# Mutating a nanobody against a Sphaerochaeta cupin

The target is a cupin domain-containing protein from Sphaerochaeta.

Target sequence: MNKLNYDDTTEITMAPGVSRRVLSHTPELMLVEVTFASGAIVPVHSHPHQQISYIKAGRFSFTNKGESEEAGPGDSLAFASNVEHGVSCLEDGVVLDCFTPAREDFL

Starting nanobody, numbered sequentially along the chain: EVQLVESGGGLVQPGGSLRLSCTASGMISDNYIMGWYRQAPGNQRELAATIISDGITYYADSVKGRFTISRDKNTVYLQMNSLKPEDTAVYYCHLNEAIDSYTSTEYWGQGTQVTVSS

Folding the sequences together gives this model.
């Protein structure tokens, strides 16, 4: 068991109003906390890692394949490998992203 | 470089209406979110309403049913009806523009005062 203390994590700014903290990870799994301010955007992008996004707080509009879905606390979304997706933040919030394999580009 | 020009603020009696406008000149992307945020003295800036480039709108609970956000090209409007003293604040236009897969740029207006008083 390898516990990571939250206070030992590093906050990295991704874009205006968007920051991430890499939480616990192995080569096969990575958990990331992403903090959003209302009005922030993560542009449409893709990556080979599969992703599950869990909404811990706030409200968001997620875009996938040209369609959009609103998501709020307790909701989750899954994105297959290389599927284009983007996020607009409606209310200040927090998303937990789980990746497989780990996002080495975040380390 | 984008510039945001706000107008439409002022003094109004309780129950009255105002319409704010914000024109974004110099936008280069069709993927963006715009909105209105407000700040009363001594408080943090808070969301009033937003509109995403695909037309999705979102409202703070405190203004639902009274405020309507809309867009015509690069101009965003906030129709404020049934105004209350609690709506008194400086209203800031906000734009966040997604430039490409890796970059977005945020802009704020200078603010316009809305005062609701007897």
């Amino acid at each position: 068991m390898n516990k990571l203390n939250y206070d030992d994590t590093t906050e990295i700014t991704m874009a205006p109003g968007v920051s991430r903290r890499v939480l616990s990870h192995t080569p096969e799994l990575m958990l990331v906390e992403v903090t959003f301010a209302s009005g922030a955007i993560v542009p449409v992008h893709s990556h080979p890692h599969q992703q599950i996004s869990y909404i811990k707080a706030g409200r968001f509009s997620f875009t996938n394949k040209g369609e959009s879905e609103e998501a709020g606390p307790g909701d989750s979304l899954a994105f297959a490998s290389n599927v284009e997706h983007g996020v607009s933040c409606l209310e200040d919030g927090v998303v937990l992203d789980c990746f497989t394999p780990a996002r080495e580009d975040f380390l | 470089e984008v510039q945001l020009v706000e107008s439409g603020g002022g003094l109004v009696q309780p129950g009255g209406s105002l319409r704010l406008s914000c024109t974004a000149s110099g936008m280069i992307s069709d993927n963006y979110i715009m909105g209105w945020y407000r700040q009363a003295p001594g408080n943090q800036r808070e969301l009033a309403a937003t509109i995403i480039s695909d037309g999705i709108t979102y409202y703070a609970d405190s203004v639902k049913g009274r405020f309507t956000i809309s867009r015509d090209k690069n101009t965003v409007y906030l129709q404020m009806n049934s105004l209350k003293p609690e709506d008194t604040a400086v209203y800031y236009c906000h734009l966040n523009e997604a430039i490409d897969s890796y970059t977005s740029t945020e802009y704020w207006g200078q603010g316009t005062q809305v005062t609701v008083s007897s």

Every structure and binding effect here is computed, and none is measured.

## Step 1: isoleucine 33 to methionine, tyrosine 58 to tryptophan, aspartate 100 to tryptophan

Q: The starting nanobody is our baseline. Its Ile33 (CDR1) rests against target Gly39 and Ile41, Tyr58 (CDR2) lies against target Arg59, Leu90 and Glu91, hydrogen-bonding to the last, and Asp100 (CDR3) grazes target Pro43. Do these mutations tighten or loosen predicted binding?

A: They loosen it greatly, by the look of it, and leave no reliable pose. Two bulky tryptophans may be hard to accommodate. The baseline stays.

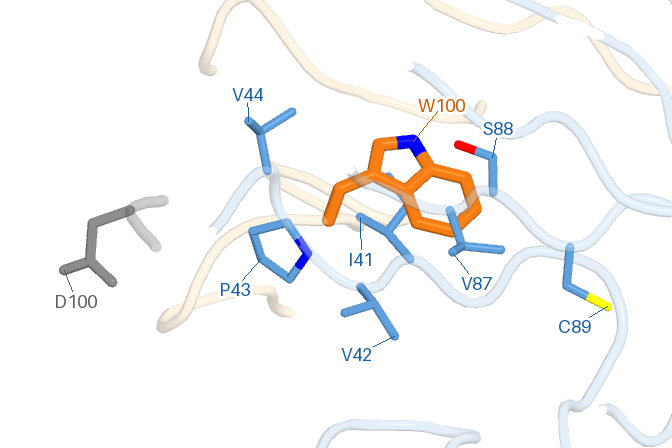
Aspartate 100 to tryptophan, overlaid on the baseline pose near target Pro43 and Val44, with the old side chain gray, the new orange and target residues blue. Dashes in these pictures mark polar contacts in a single prediction; the description keeps to bonds found in a majority of the models.

## Step 2: threonine 57 to lysine, asparagine 96 to methionine

Q: Binder Thr57 (CDR2) brushes target Glu70, and binder Asn96 (CDR3) hydrogen-bonds to the target's Gly39 backbone. How does this pair look for binding?

A: Poor; predicted binding deteriorates sharply and placement becomes uncertain. Methionine lacks asparagine's amide, so a lost hydrogen bond is plausible. Neither mutation is kept.

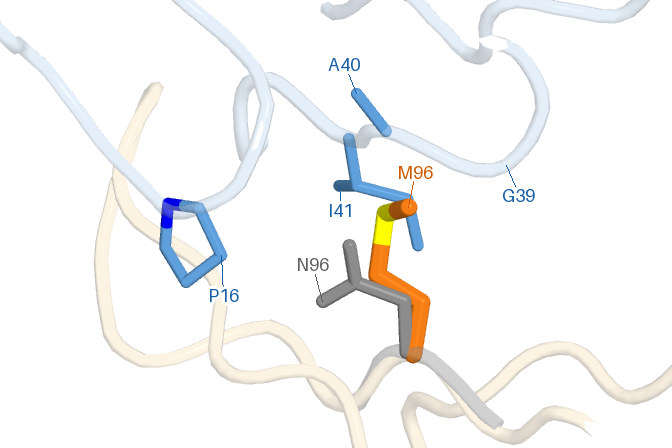
Asparagine 96 to methionine, overlaid near target Gly39 and Ile41.

## Step 3: isoleucine 52 to leucine, tyrosine 58 to glutamate, aspartate 100 to glutamate

Q: Binder Ile52 (CDR2) sits against target Ser88 and Leu90, Tyr58 bonds to target Glu91, and Asp100 skims target Pro43. Is this variant predicted to improve on the baseline?

A: No, it is a long step backward, without a dependable pose. Binder Glu58 may repel target Glu91. The baseline stands.

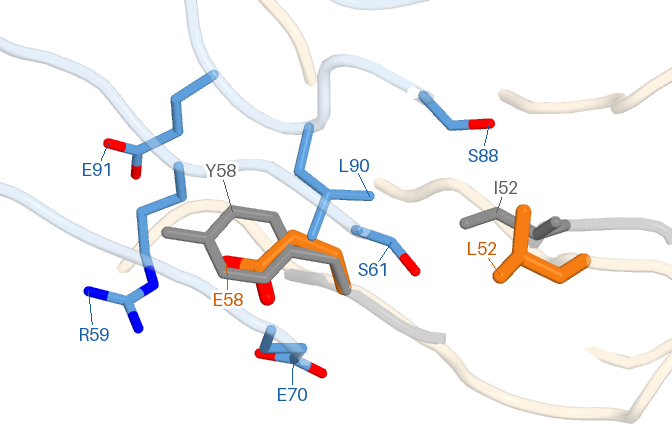
Tyrosine 58 to glutamate and isoleucine 52 to leucine, overlaid near target Ser88, Leu90 and Glu91.

## Step 4: isoleucine 33 to methionine, aspartate 54 to proline, aspartate 100 to tyrosine

Q: Binder Ile33 meets target Gly39 and Ile41, Asp54 (CDR2) hydrogen-bonds to target Ser68, and Asp100 just reaches target Pro43. Do these mutations cost any predicted binding?

A: Yes, a great deal, and the variant is dropped with its pose unresolved. Proline cannot replace aspartate's side-chain bond and might distort the loop.

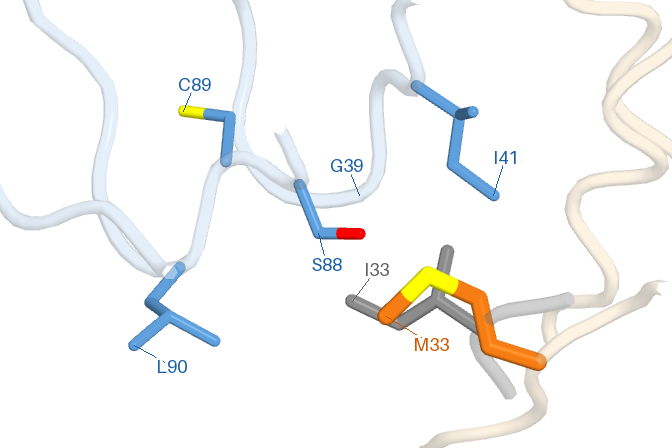
Isoleucine 33 to methionine, overlaid near target Gly39, Ile41 and Ser88.

## Step 5: threonine 57 to arginine, tyrosine 58 to isoleucine

Q: Binder Thr57 grazes target Glu70, while Tyr58 spans target Arg59, Leu90 and Glu91. Is this pair a predicted upgrade for binding?

A: No, it's a severe downgrade with no trustworthy pose, so the baseline remains. Isoleucine offers neither a flat ring nor a polar group, which may matter beside target Glu91.

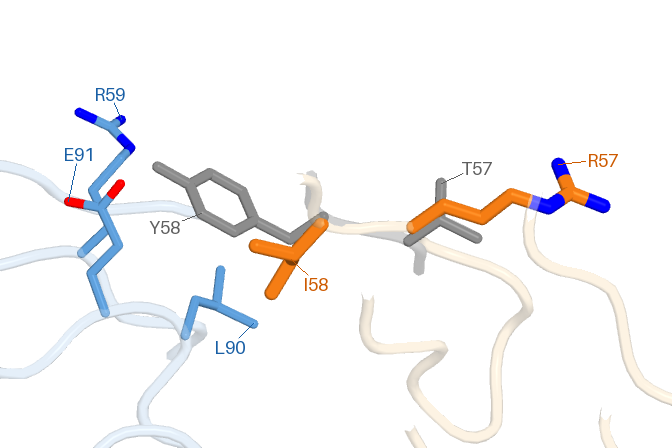
Tyrosine 58 to isoleucine and threonine 57 to arginine, overlaid near target Arg59, Leu90 and Glu91.

## Step 6: isoleucine 33 to methionine, serine 104 to threonine

Q: Binder Ile33 leans on target Gly39 and Ile41, and Ser104 (CDR3) skims target Ala15, Pro16 and Ile41. With these mutations, is modelled binding tightened or loosened?

A: Tightened, and this becomes the baseline. Binder Met33 extends to target Ser88, Thr104 settles against target Ile41 and Pro43, and Asn96 now meets target Ile41 too. Methionine's reach and threonine's extra methyl probably suit this nonpolar patch, though their contributions cannot be separated. Met33 alone evidently does not explain steps 1 and 4.

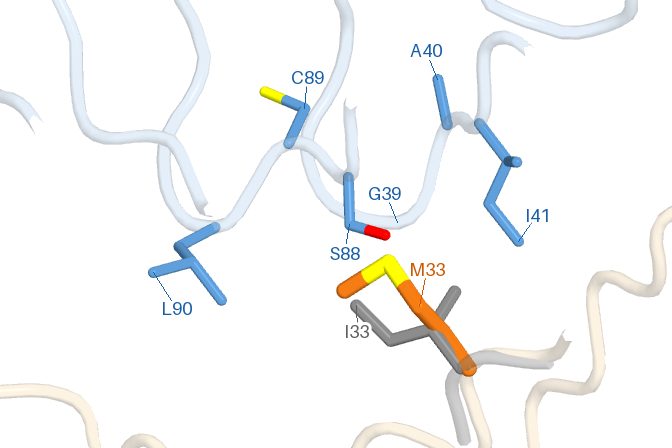
Isoleucine 33 to methionine, with target Gly39, Ile41 and Ser88.

## Step 7: tyrosine 58 to methionine, serine 101 to phenylalanine

Q: Binder Tyr58 hydrogen-bonds to target Glu91, and Ser101 (CDR3) to the target's Val44 backbone. How do these mutations look for predicted binding?

A: Very poor, with no convincing pose, and both are discarded. Each removes a hydroxyl, so either lost bond could contribute.

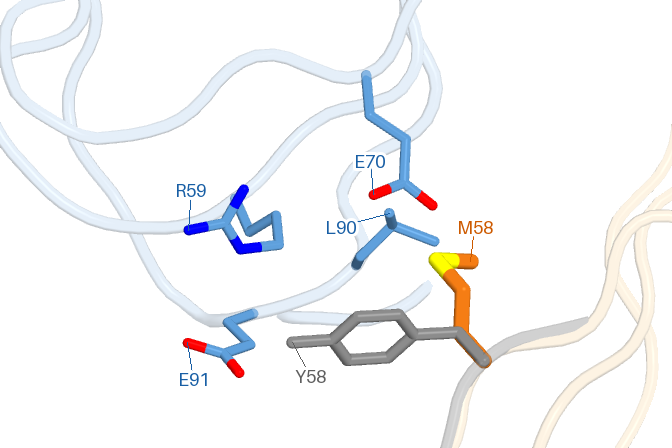
Tyrosine 58 to methionine, overlaid near target Arg59, Leu90 and Glu91.

## Step 8: methionine 33 to alanine, isoleucine 56 to threonine

Q: Binder Met33 covers target Gly39, Ile41 and Ser88, while Ile56 (CDR2) brushes target Ser61 and Ser68. Would you expect the prediction to improve on the baseline?

A: It falls far behind, with the pose in doubt. Alanine is probably too short to fill methionine's space, though threonine also sheds nonpolar surface. The baseline stays.

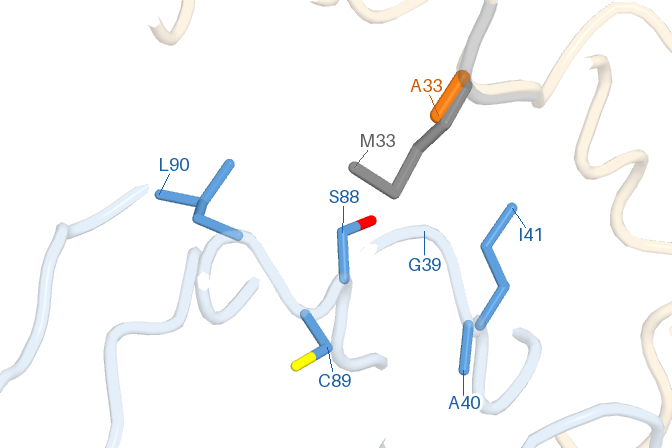
Methionine 33 to alanine, overlaid near target Gly39, Ile41 and Ser88.

## Step 9: asparagine 31 to leucine, asparagine 96 to phenylalanine

Q: Binder Asn31 (CDR1) grazes target Pro43 and Val44, and Asn96 bonds to the target's Gly39 backbone beside Ile41. Do these mutations cost anything in modelled binding?

A: Yes, much is lost, including a credible pose, so neither is kept. As in step 2, removing the binder's Asn96 amide is a suspect, though again it is not tested alone.

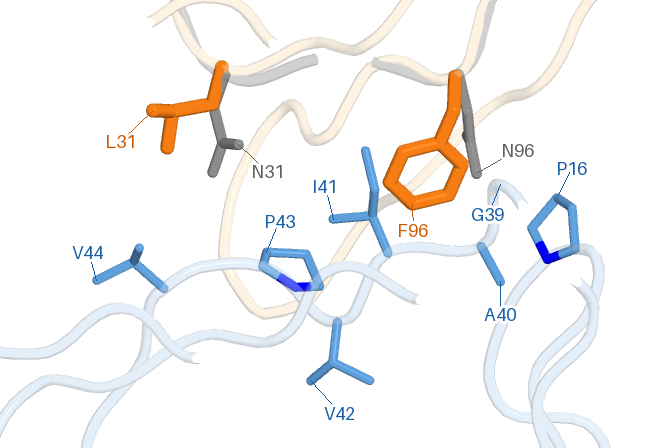
Asparagine 96 to phenylalanine and asparagine 31 to leucine, overlaid near target Gly39, Ile41 and Pro43.

## Step 10: asparagine 31 to glutamine

Q: Binder Asn31 only just reaches target Pro43 and Val44. Is glutamine a predicted upgrade over the baseline?

A: Yes, it's an upgrade and the new baseline. Binder Gln31 hydrogen-bonds to the backbone of target Val42 and Val44 and rests against Pro43. One extra methylene apparently brings the amide within bonding distance.

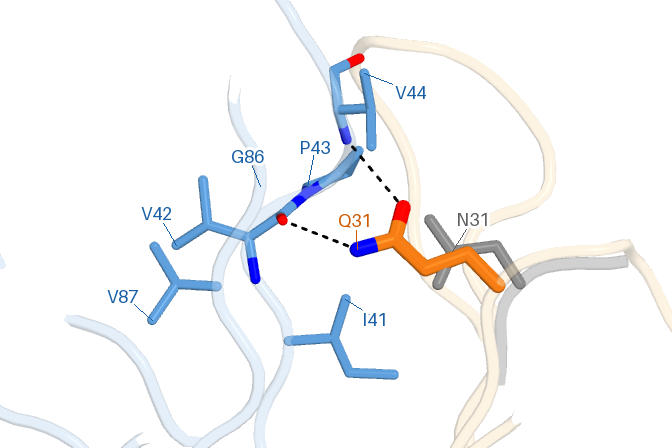
Asparagine 31 to glutamine, with target Val42, Pro43 and Val44.

## Step 11: methionine 33 to glutamate, tyrosine 102 to arginine

Q: Binder Met33 now touches target Gly39, Ile41, Ser88, Cys89 and Leu90, while Tyr102 (CDR3) skims target Pro43. Do these mutations tighten or loosen predicted binding?

A: They loosen it drastically, leaving placement unreliable. Burying glutamate's charge against a largely nonpolar surface is a likely penalty. The baseline holds.

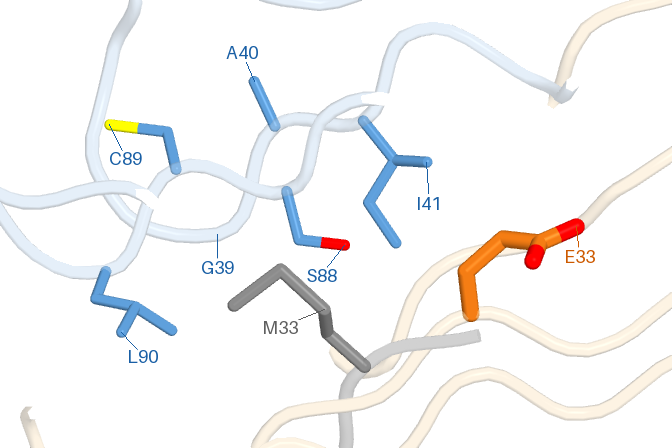
Methionine 33 to glutamate, with target Gly39, Ile41 and Leu90.

## Step 12: aspartate 54 to asparagine, threonine 104 to aspartate

Q: Binder Asp54 hydrogen-bonds to target Ser68, and Thr104 nestles against target Ile41 and Pro43. How does this pair look for binding?

A: Poor; predicted binding collapses, no pose is dependable, and the pair is dropped. Binder Asp104 would bring charge to a nonpolar patch, and Asn54 may be a weaker partner for target Ser68.

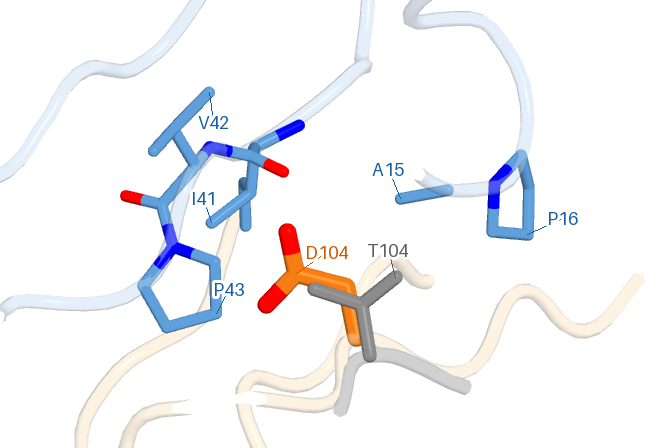
Threonine 104 to aspartate, overlaid near target Ile41 and Pro43.

## Step 13: aspartate 54 to glutamate, aspartate 100 to leucine

Q: Binder Asp54 bonds to target Ser68, and Asp100 brushes target Pro43. Is this variant predicted to be an improvement on the baseline?

A: No, it is far worse and has no settled pose. Glutamate may overshoot target Ser68, or leucine may disturb CDR3; the contacts cannot tell us which. The baseline stays.

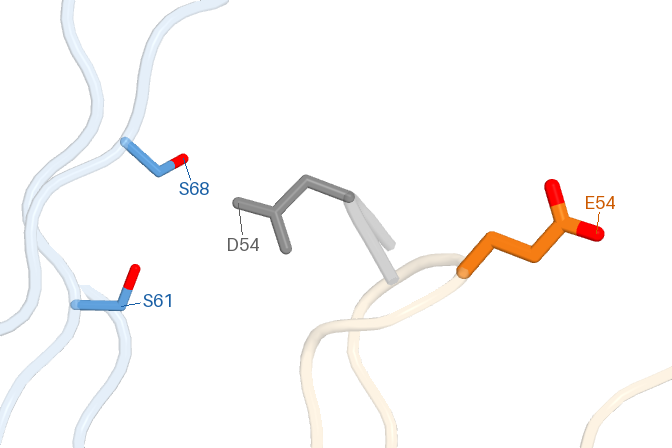
Aspartate 54 to glutamate, overlaid near target Ser61 and Ser68.

## Step 14: tyrosine 58 to histidine

Q: Binder Tyr58 lies against target Arg59, Leu90 and Glu91, currently without a hydrogen bond. Does histidine cost any predicted binding?

A: No cost; binding holds about level, and the baseline is unchanged. Binder His58 loses target Arg59, keeps Leu90 and Glu91, and hydrogen-bonds to Glu91. The bond may offset the smaller ring's reduced contact.

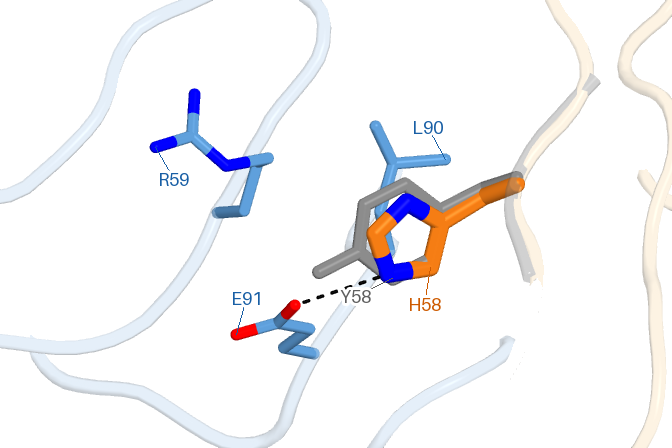
Tyrosine 58 to histidine, with target Arg59, Leu90 and Glu91.

## Step 15: isoleucine 52 to leucine, tyrosine 58 to histidine, aspartate 100 to asparagine

Q: Binder Ile52 now only skims target Ser61, Ser88 and Leu90, Tyr58 meets target Arg59, Leu90 and Glu91, and Asp100 grazes target Pro43. Is this combination a predicted upgrade?

A: No, it's a sideways move and is not adopted. Binder Leu52 sits closer to target Ser88 and Leu90, His58 bonds to target Glu91, and Asn100 remains peripheral. These conservative swaps seem tolerated, but closer contact brings no evident gain.

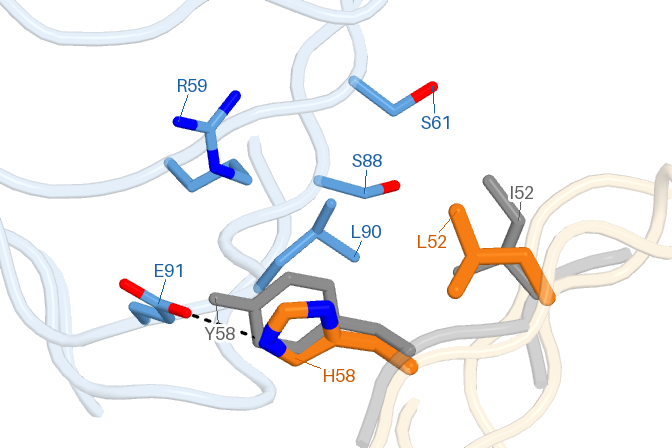
Tyrosine 58 to histidine and isoleucine 52 to leucine, with target Ser88, Leu90 and Glu91.

## Step 16: methionine 33 to histidine

Q: Binder Met33 bridges target Gly39 and Ile41 and the target's Ser88 to Leu90 strand. With histidine, is modelled binding tightened or loosened?

A: Greatly loosened, with no reliable pose, so methionine stays. A rigid, polar ring probably fits poorly where a flexible nonpolar chain lies.

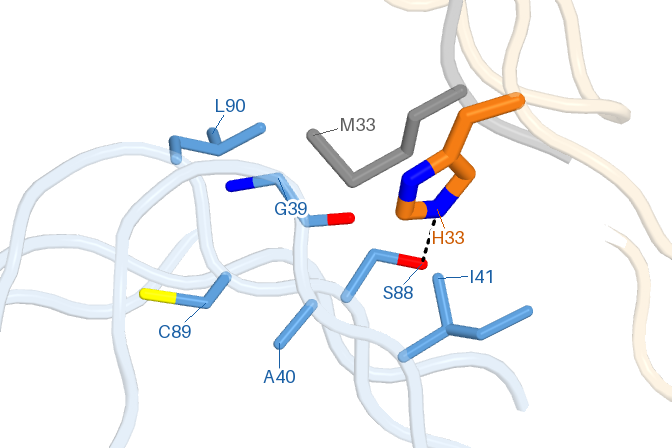
Methionine 33 to histidine, with target Gly39, Ile41 and Leu90.

## Step 17: methionine 33 to tryptophan

Q: Binder Met33 fills that same space by target Gly39, Ile41 and Leu90. How does tryptophan look for predicted binding?

A: Very poor, and the pose is uncertain, so methionine stays again. Tryptophan is hydrophobic but likely too bulky, suggesting that shape matters too.

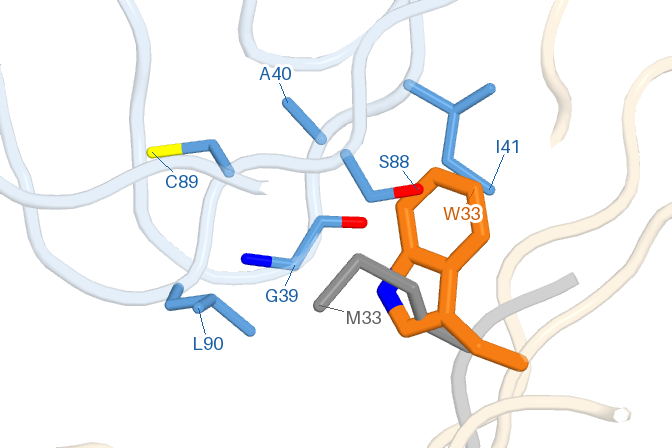
Methionine 33 to tryptophan, overlaid near target Gly39, Ile41 and Leu90.

## Step 18: isoleucine 52 to leucine, isoleucine 56 to leucine, tyrosine 58 to histidine

Q: Binder Ile52 skims target Ser61, Ser88 and Leu90, Ile56 now rests against target Glu70, and Tyr58 meets target Arg59, Leu90 and Glu91. Is this variant predicted to improve on the baseline?

A: Yes, it is an improvement and becomes the baseline. Binder Leu52 meets target Ser88 and Leu90, Leu56 touches both target Glu70 and Leu90, and His58 contacts target Leu90 while bonding to Glu91. Enclosing target Leu90 may explain the gain. Comparison with step 15 points toward binder Leu56, but that variant also differs at position 100, so the credit is uncertain.

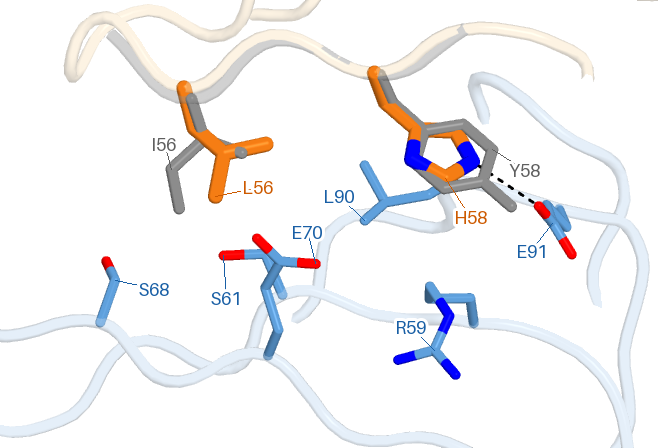
Tyrosine 58 to histidine and isoleucine 56 to leucine, with target Glu70, Leu90 and Glu91.

## What this target wants from a binder

The best design is that of step 18, with a confidently modelled interface and far better predicted binding than the start. It carries Gln31, Met33, Leu52, Leu56, His58 and Thr104.

Final sequence: EVQLVESGGGLVQPGGSLRLSCTASGMISDQYMMGWYRQAPGNQRELAATILSDGLTHYADSVKGRFTISRDKNTVYLQMNSLKPEDTAVYYCHLNEAIDSYTTTEYWGQGTQVTVSS

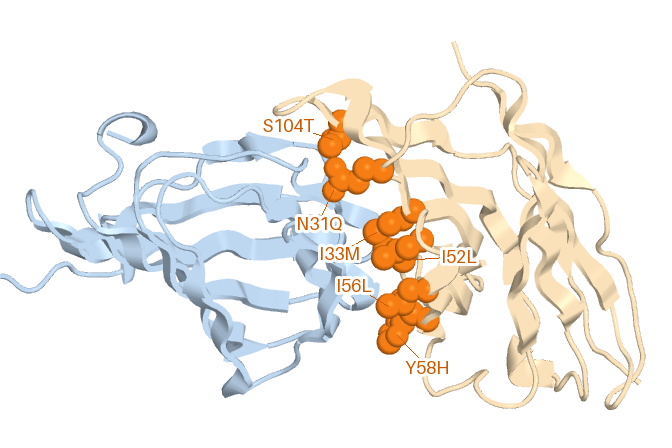
The final complex, with the target pale blue, the binder pale orange and side chains that differ from the start as orange spheres.

The predictions favor polar side chains that reach the target's exposed backbone. Binder Gln31 bonds to target Val42 and Val44, Asn96 to target Gly39, and framework Tyr37 to target Ser38 and Gly39. Binder His94, Ala98 and Glu106 add contacts with target Gly39, Pro43 and Pro16 respectively, though these three and Tyr37 are never mutated.

They also favor snug nonpolar contact around target Ile41 and Leu90: a flexible methionine at binder position 33, threonine at 104, and leucines at 52 and 56. Binder position 58 appears to suit a modest ring that can hydrogen-bond to target Glu91, either histidine or tyrosine.

The predictions argue most directly against histidine or tryptophan at binder position 33. Less certainly, since these mutations always come with others, they disfavor alanine at 33, negative charge at 33, 58 or 104, large hydrophobic residues at 100, and replacing Asn96 or Asp54, the binder's partner for target Ser68.